Side-chain replacements in an antibody Fv against a Bordetella HPt domain-containing protein

The target is an HPt domain-containing protein from Bordetella.

Target sequence: MLLDLQTLAELYPDRAGRCQFLRRAVEILRDDRRDLRRALAGRACARAGDLAHRIQGSVAFLTGQPEQAASLLQPLARAIKQGLPPGSQQVQDIAQAHLLALESTIEKTIGELEP

Starting Fv, with heavy (H:) and light (L:) chains each numbered sequentially and target residues left unprefixed: VH: QVQLVQSGAEVKKPGSSVKVSCKASGGSLSKFGVGWVRQAPGQGLEWVGSVNPFFDTTNYARKFQGRVTITADKSSNIAYMELTSLRFEDTAVYYCAREAFFFPRGPSGYVWMLDAVWGQGTTVTVSS VL: QSALTQPPSASGSPGQSVTISCTGTYNNIGGFDLVSWYQQHAGKVPKLMIFEVSNRPSGVPDRFSGSKSGNTASLTVSGLQAEDEADYYCSSVDVSKGVTVFGGGTKLTVL

Here is the predicted structure of the unmutated complex.
């Protein structure tokens, strides 16, 4: 997944401000992803559902791709609503892998904005 | 840079309606929200409501629920606030302002919040 | 009836510091760092001075600072100047309702 760099530049024309936004974004995304993993492992489905919804909104804005964010997180949200049936681990692993890749992309972008 | 330019002053009679426009330039309305804040003569700032075209949501202050409609036209880059059943107490300057996406510090997710980008204001006078 | 409580007035002499308080609840101040401060001169558009409790937008002098303790946010204006005479409003988001709230405003007088 790629960042919506055009929207970020429009909202944060100052490079320092843009870097600050992205640093907070990656911290919160990383914390939410880790909390989601813990909630899923503990079968705390209400909490996991809230986290999945929040992460979907964050991913949608950061990428400018709300359809891609939904394709990533809605299968997981459905599995959570169904009480995490057998086979739902694959959906969890897919979501985890893509979120890790987005975090890495954000970190790379921060490095490119800082000389 | 994003700028917000509002429609001109309005003089209205009680019981009528007003629709104020807020045109964005230098940025796409599909990527940020628009909030509406009013200020009656000699009074403080009062949030009326907002529209978020990115998530297709609206929120209204309870005081205005049922009388206000806030919309956004992504293709023209214009947001609107319509207030109906006007009263003398609705006489105010109405501002539009950008709501931007924030990641607040702490354990929470994201929020949409008013930032530095404000329109020039539109004076609405309700007079018989 | 403002969701956030500010003193109606504050004053100081040139060169002094003045602190304006803004008191709310856990859901609009205490739980999250969402407080903003606006300066408004008579007849002018409000100007954002502080956001996210303590951040200054580009172009705002560093003599304006913000802080928070519990459910009370504070704006401090140090090195007070005549041009700082204005109305000051705090603002935040009530996260339980997803709505923006304002304080009632504080008229700052430079003596």
């Amino acid at each position: 997944m790629l960042l919506d760099l055009q929207t970020l530049a429009e909202l944060y024309p100052d490079r320092a401000g843009r870097c600050q936004f992205l640093r907070r974004a990656v911290e919160i995304l990383r914390d939410d992803r880790r909390d989601l993993r813990r909630a899923l492992a503990g079968r705390a489905c209400a909490r996991a559902g809230d986290l999945a919804h929040r992460i979907q909104g964050s991913v949608a804005f950061l990428t400018g791709q709300p359809e891609q964010a939904a394709s990533l997180l809605q299968p997981l949200a459905r599995a959570i609503k169904q009480g995490l049936p057998p086979g739902s681990q694959q959906v969890q692993d897919i979501a985890q892998a893509h979120l890790l890749a987005l975090e890495s992309t954000i970190e790379k972008t921060i490095g490119e904005l800082e000389p | 840079q994003v700028q917000l330019v509002q429609s001109g002053a309005e003089v209205k009679k009680p019981g009528s309606s007003v629709k104020v426009s807020c045109k964005a330039s230098g940025g796409s309305l599909s990527k940020f929200g628009v909030g509406w804040v009013r200020q009656a003569p000699g009074q403080g700032l009062e949030w009326v409501g907002s529209v978020n075209p990115f998530f297709d949501t609206t929120n209204y202050a309870r005081k205005f629920q049922g009388r206000v409609t806030i919309t956004a036209d992504k293709s023209s880059n214009i947001a609107y606030m319509e207030l109906t059943s006007l009263r003398f107490e609705d006489t105010a300057v109405y501002y539009c302002a950008r709501e931007a996406f924030f990641f607040p510090r702490g354990p929470s997710g994201y929020v949409w919040m008013l930032d530095a980008v404000w329109g020039q204001g539109t004076t609405v006078t309700v007079s018989s | 009836q403002s969701a956030l409580t500010q003193p109606p007035s504050a004053s100081g002499s040139p060169g002094q510091s003045v602190t304006i308080s803004c008191t709310g609840t856990y859901n609009n101040i205490g739980g999250f760092d969402l407080v903003s401060w606006y300066q408004q001169h008579a007849g002018k558009v409000p100007k954002l001075m502080i956001f996210e409790v303590s951040n200054r937008p580009s172009g705002v002098p560093d003599r304006f600072s913000g802080s928070k303790s519990g459910n009370t946010a504070s704006l401090t204006v140090s090195g007070l100047q005549a041009e700082d005479e204005a109305d000051y409003y705090c603002s935040s988001v009530d996260v339980s309702k997803g709505v923006t709230v304002f304080g009632g405003g504080t008229k700052l007088t430079v003596l």

All structures and effects described here are computed predictions, not measurements.

The H:P104V variant is predicted to bind much more strongly than the starting design. Valine, like proline at this CDR-H3 position, only grazes Ile28. However, neighboring H:Arg105 gains a salt bridge with Glu27 and rests against Ile28, and H:Arg98 hydrogen-bonds to the Leu11 backbone, while H:Tyr110 leaves Arg54. Removing the proline ring may let the loop settle more favorably. This variant becomes the parent.

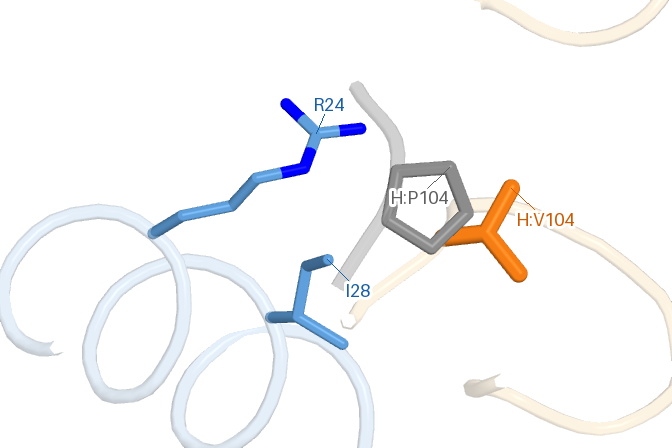
H:P104V near Arg24 and Ile28, with the old side chain gray, the new one orange and target residues blue. Only one of the repeated predictions is pictured each time, with dashes for its possible hydrogen bonds; only those that persist from model to model count as bonds in the text.

The computed effect of H:P107D, also in CDR-H3, is about neutral for binding. Aspartate keeps the backbone hydrogen bond that proline makes to Arg54, and its negative charge finds no salt-bridge partner. The parent is retained.

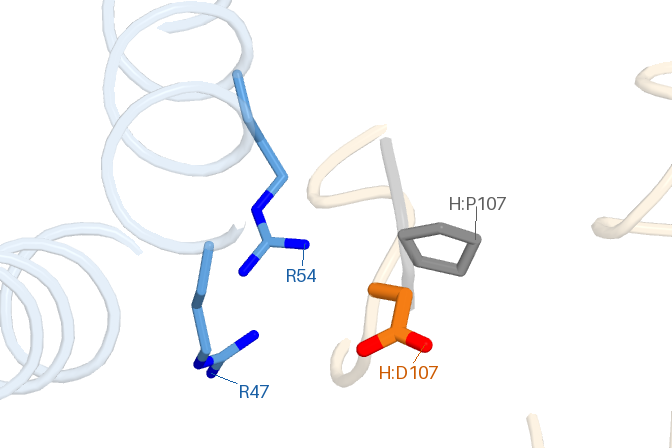
H:P107D with Arg47 and Arg54.

If H:F103E is introduced into CDR-H3, binding is expected to weaken sharply. H:Phe103 lies against Phe21, Arg24, Ala25, Ile28, Ser58 and Leu62, a largely nonpolar helical surface. Glutamate still touches Ile28 and forms hydrogen bonds with Arg24 and Ser58, but gives up the remaining packing, and the H:Arg105 bridge to Glu27 breaks. Polar bonds apparently cannot compensate for the lost ring. The replacement is dropped.

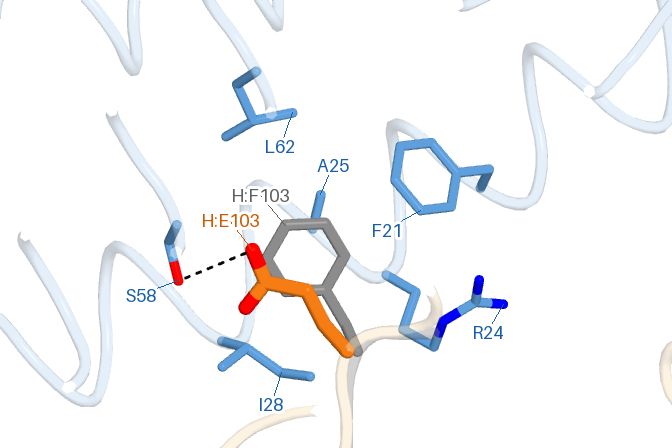
H:F103E among Phe21, Arg24, Ala25, Ile28, Ser58 and Leu62.

For the H:P107S variant, predicted affinity stays roughly level with the parent. The bond to Arg54 again survives, as suits a main-chain interaction. Elsewhere, H:Phe54 reaches Pro66, while H:Lys31 loses Thr7 and H:Arg98 loses its hydrogen bond to Leu11. The parent is unchanged.

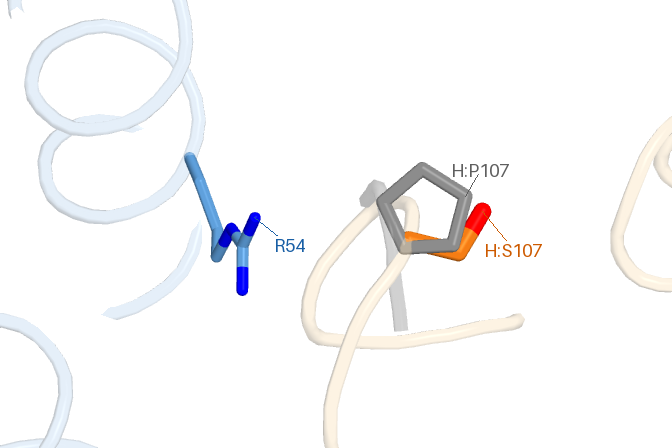
H:P107S beside Arg54.

The modelled grip of the H:Y110E variant loosens greatly. In CDR-H3, the tyrosine covers Gly57, whose lack of a side chain leaves the helix surface open to a bulky neighbor. Glutamate makes no lasting target contact, and H:Phe101 loses both its bond to Tyr12 and its contact with Phe21. The disturbance thus seems to spread along the loop, and the variant is set aside.

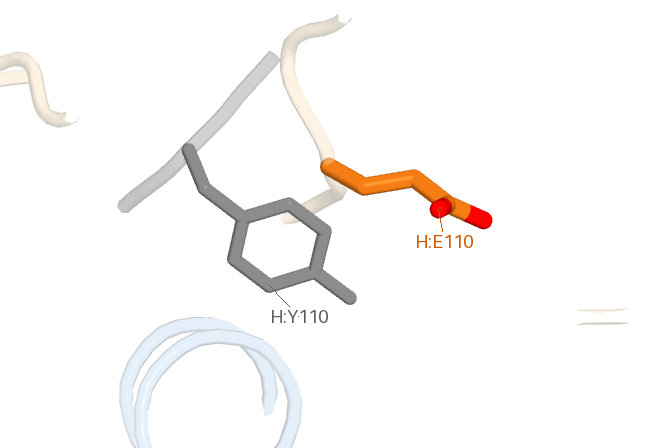
H:Y110E with the old binder laid onto the new pose, and no target residue close enough to be drawn.

The H:F101L variant probably binds more strongly, according to the prediction. Leucine preserves this CDR-H3 residue's backbone hydrogen bond to Tyr12 and its contact with Phe61, though not the one with Phe21 in this model. H:Ala100 now meets Tyr12 and framework H:Val2 meets Glu10, while the H:Arg98 bond to Leu11 and the H:Tyr110 contact with Gly57 lapse. A smaller hydrophobic side chain may let adjacent residues approach more closely. This variant is the new parent.

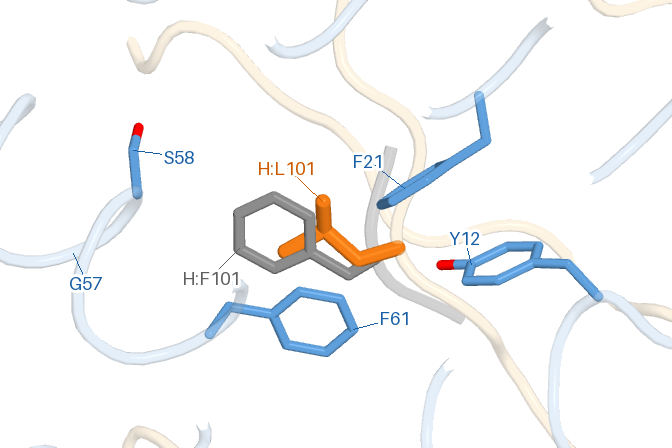
H:F101L with Tyr12, Phe21, Gly57, Ser58 and Phe61.

The predicted effect of H:F102N, at the next CDR-H3 position, is strongly unfavorable. Phenylalanine rests against Tyr12, whereas asparagine merely brushes Arg24. The pose shifts: H:Val2, H:Arg98 and H:Ala100 lose Glu10, Leu11 and Tyr12, respectively, and new contacts form with Thr7, His53 and Gly57. The aromatic pairing plausibly helps hold the Fv in place, so the parent keeps H:Phe102.

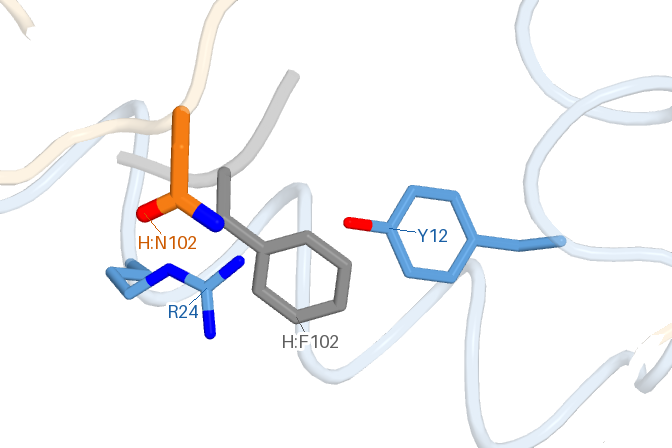
H:F102N with Tyr12 and Arg24.

With H:G109S in CDR-H3, binding is expected to improve. Glycine makes only glancing contact with Ile28 and Arg54. Serine hydrogen-bonds to Asp32 and sits against Arg54, and H:Tyr110 returns to Gly57. A small hydroxyl side chain appears well suited to the space between these charged target residues. The replacement is carried forward in the parent.

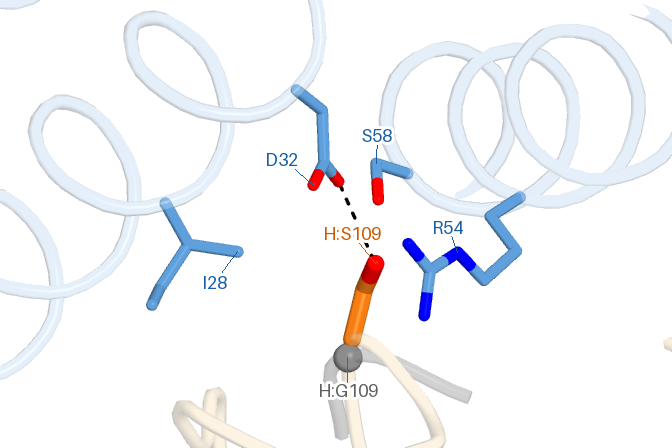
H:G109S with Ile28, Asp32, Arg54 and Ser58.

For the H:P107V variant, computed affinity falls steeply. The backbone bond to Arg54 persists, H:Ala100 loses Tyr12, and several contacts appear elsewhere, so the contacts do not readily explain the loss. Valine's branching might strain a loop that accepts proline, aspartate or serine, although the latter two were tested in an earlier parent. H:Pro107 stays.

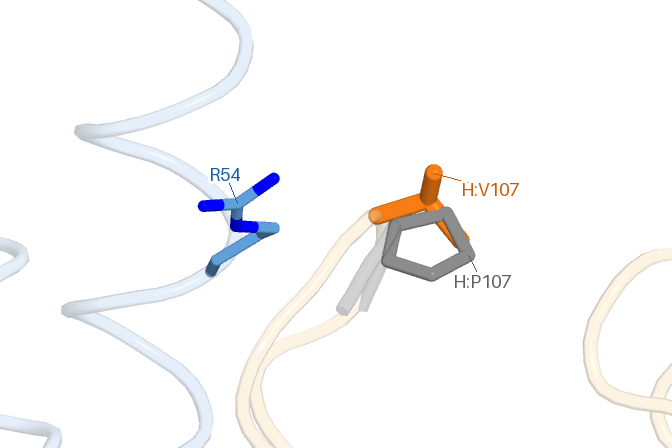
H:P107V beside Arg54.

The predicted grip of the H:L101M variant neither tightens nor loosens appreciably. Methionine keeps the Tyr12 bond and the Phe61 contact but misses Phe21, which leucine reaches in the current parent. H:Lys31 gains a hydrogen bond to the Gly64 backbone. Either aliphatic side chain seems adequate, and leucine is kept.

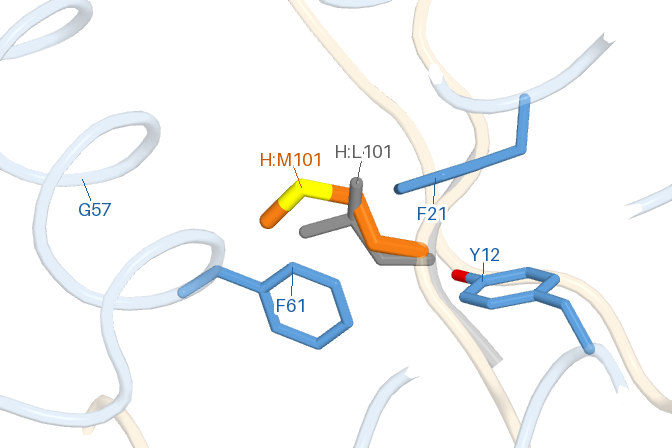
H:L101M with Tyr12, Phe21, Gly57 and Phe61.

The H:Y110R variant is predicted to bind about as strongly as the parent. Arginine still covers Gly57, extends to Ser58, and hydrogen-bonds to Ser58 and the Arg54 backbone. Its long chain and flat guanidinium group may stand in for the ring in a way that the shorter, acidic glutamate cannot. The added bonds bring no evident gain, and tyrosine remains.

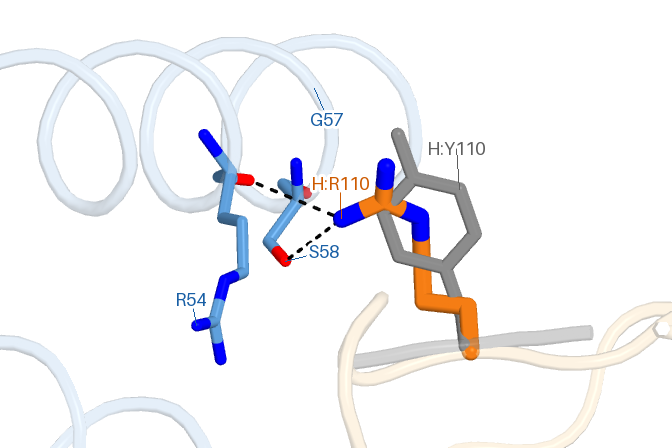
H:Y110R with Arg54, Gly57 and Ser58.

The computed effect of L:N55K, in CDR-L2, is essentially neutral. Both asparagine and lysine hydrogen-bond to Gln20, suggesting that either polar side chain can serve, while H:Ala100 loses Tyr12. The replacement is not adopted.

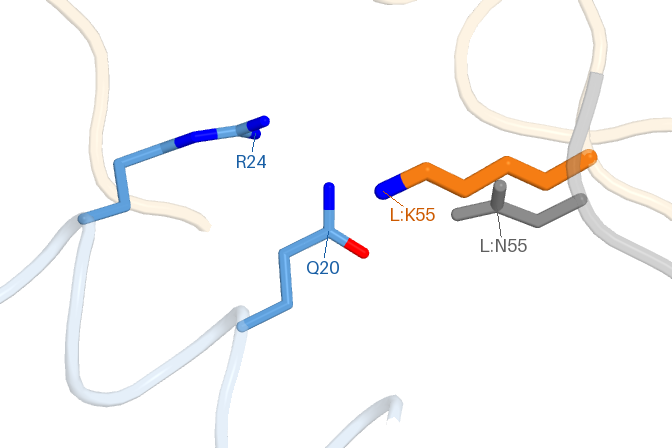
L:N55K with Gln20 and Arg24.

If H:S108K is introduced into CDR-H3, predicted binding stays about the same. Serine and lysine both only skim Arg54, so the added charge probably lies outside the close-fitting interface. The parent stands.

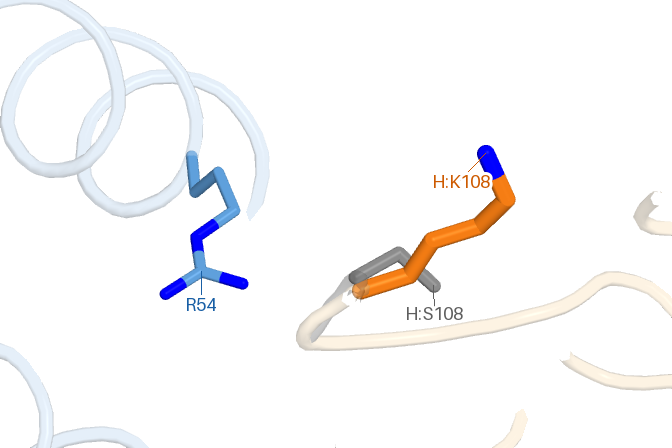
H:S108K beside Arg54.

For the H:G106S variant, modelled affinity also stays about level. This CDR-H3 position has marginal contact with Arg54 before and after, and a new hydrogen bond from H:Ser109 to Arg54 yields no clear benefit. Glycine is retained.

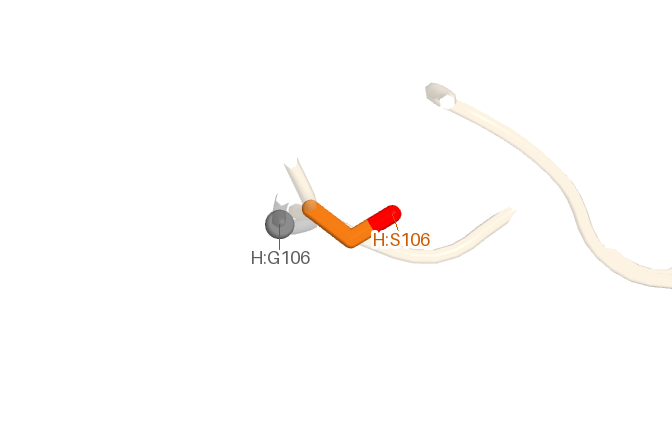
H:G106S, with no target residue close enough to be drawn.

The computed grip of the H:R98I variant loosens. At the base of CDR-H3, arginine lies against Leu11, which isoleucine scarcely reaches despite being hydrophobic. Side-chain length may therefore matter here, and a new hydrogen bond from L:Glu52 to Gln20 does not offset the loss. The variant is discarded.

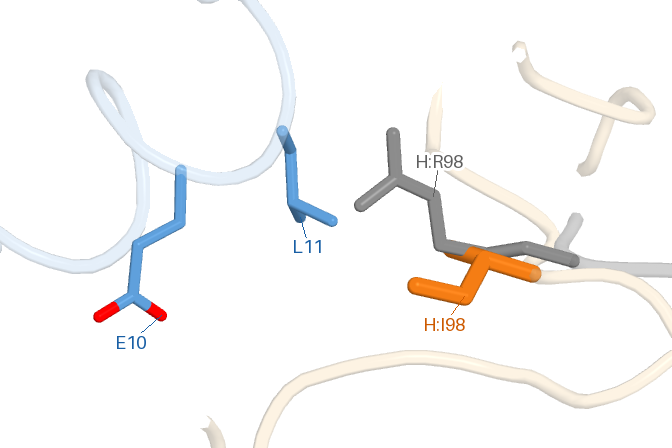
H:R98I with Glu10 and Leu11.

The H:S28A variant probably binds about as strongly as the parent in the model. Neither residue at this CDR-H1 position has a persistent target contact, and the L:Asn55 bond to Gln20 disappears without evident cost. The parent is again kept.

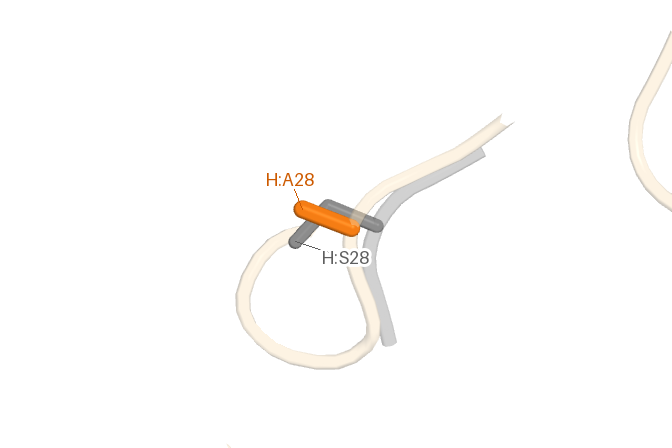
H:S28A, with no target residue close enough to be drawn.

The best design overall combines H:P104V, H:F101L and H:G109S. It has a confidently modelled interface and is predicted to bind much more strongly than the starting Fv.

Final sequence: VH: QVQLVQSGAEVKKPGSSVKVSCKASGGSLSKFGVGWVRQAPGQGLEWVGSVNPFFDTTNYARKFQGRVTITADKSSNIAYMELTSLRFEDTAVYYCAREALFFVRGPSSYVWMLDAVWGQGTTVTVSS VL: QSALTQPPSASGSPGQSVTISCTGTYNNIGGFDLVSWYQQHAGKVPKLMIFEVSNRPSGVPDRFSGSKSGNTASLTVSGLQAEDEADYYCSSVDVSKGVTVFGGGTKLTVL

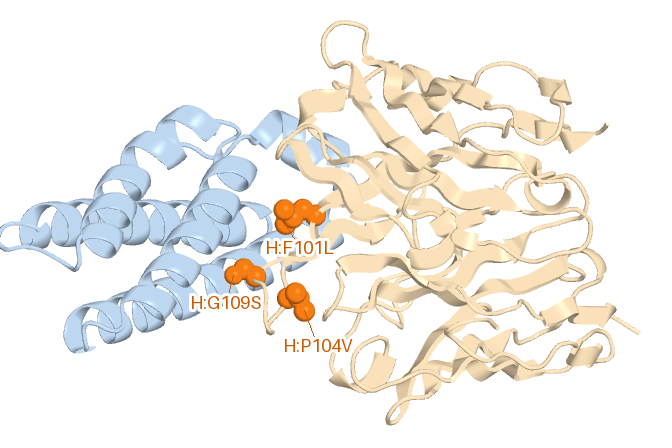
The final complex, with the target pale blue, the binder pale orange and side chains that differ from the start as orange spheres.

The predictions favor an interface carried mainly by CDR-H3. Its hydrophobic center is H:Phe103 on the surface formed by Phe21, Ala25, Ile28 and Leu62, with H:Phe102 near Tyr12 and leucine or methionine at H:101 against Phe61. H:Phe54 and H:Trp112 also cover Phe61, although neither is tested. Around this center, the predictions favor valine over proline at H:104, accompanied by H:Arg105 bridging Glu27 and Asp31, and serine at H:109 to bond with Asp32. Gly57 suits tyrosine or arginine at H:110, and Leu11 suits the long arginine at H:98.

The replacements to avoid, on these predictions, are glutamate at H:103 or H:110, asparagine at H:102, valine at H:107 and isoleucine at H:98. Those tested at H:28, H:106, H:108 and L:55 make little difference, and an extra hydrogen bond alone does not reliably raise predicted affinity.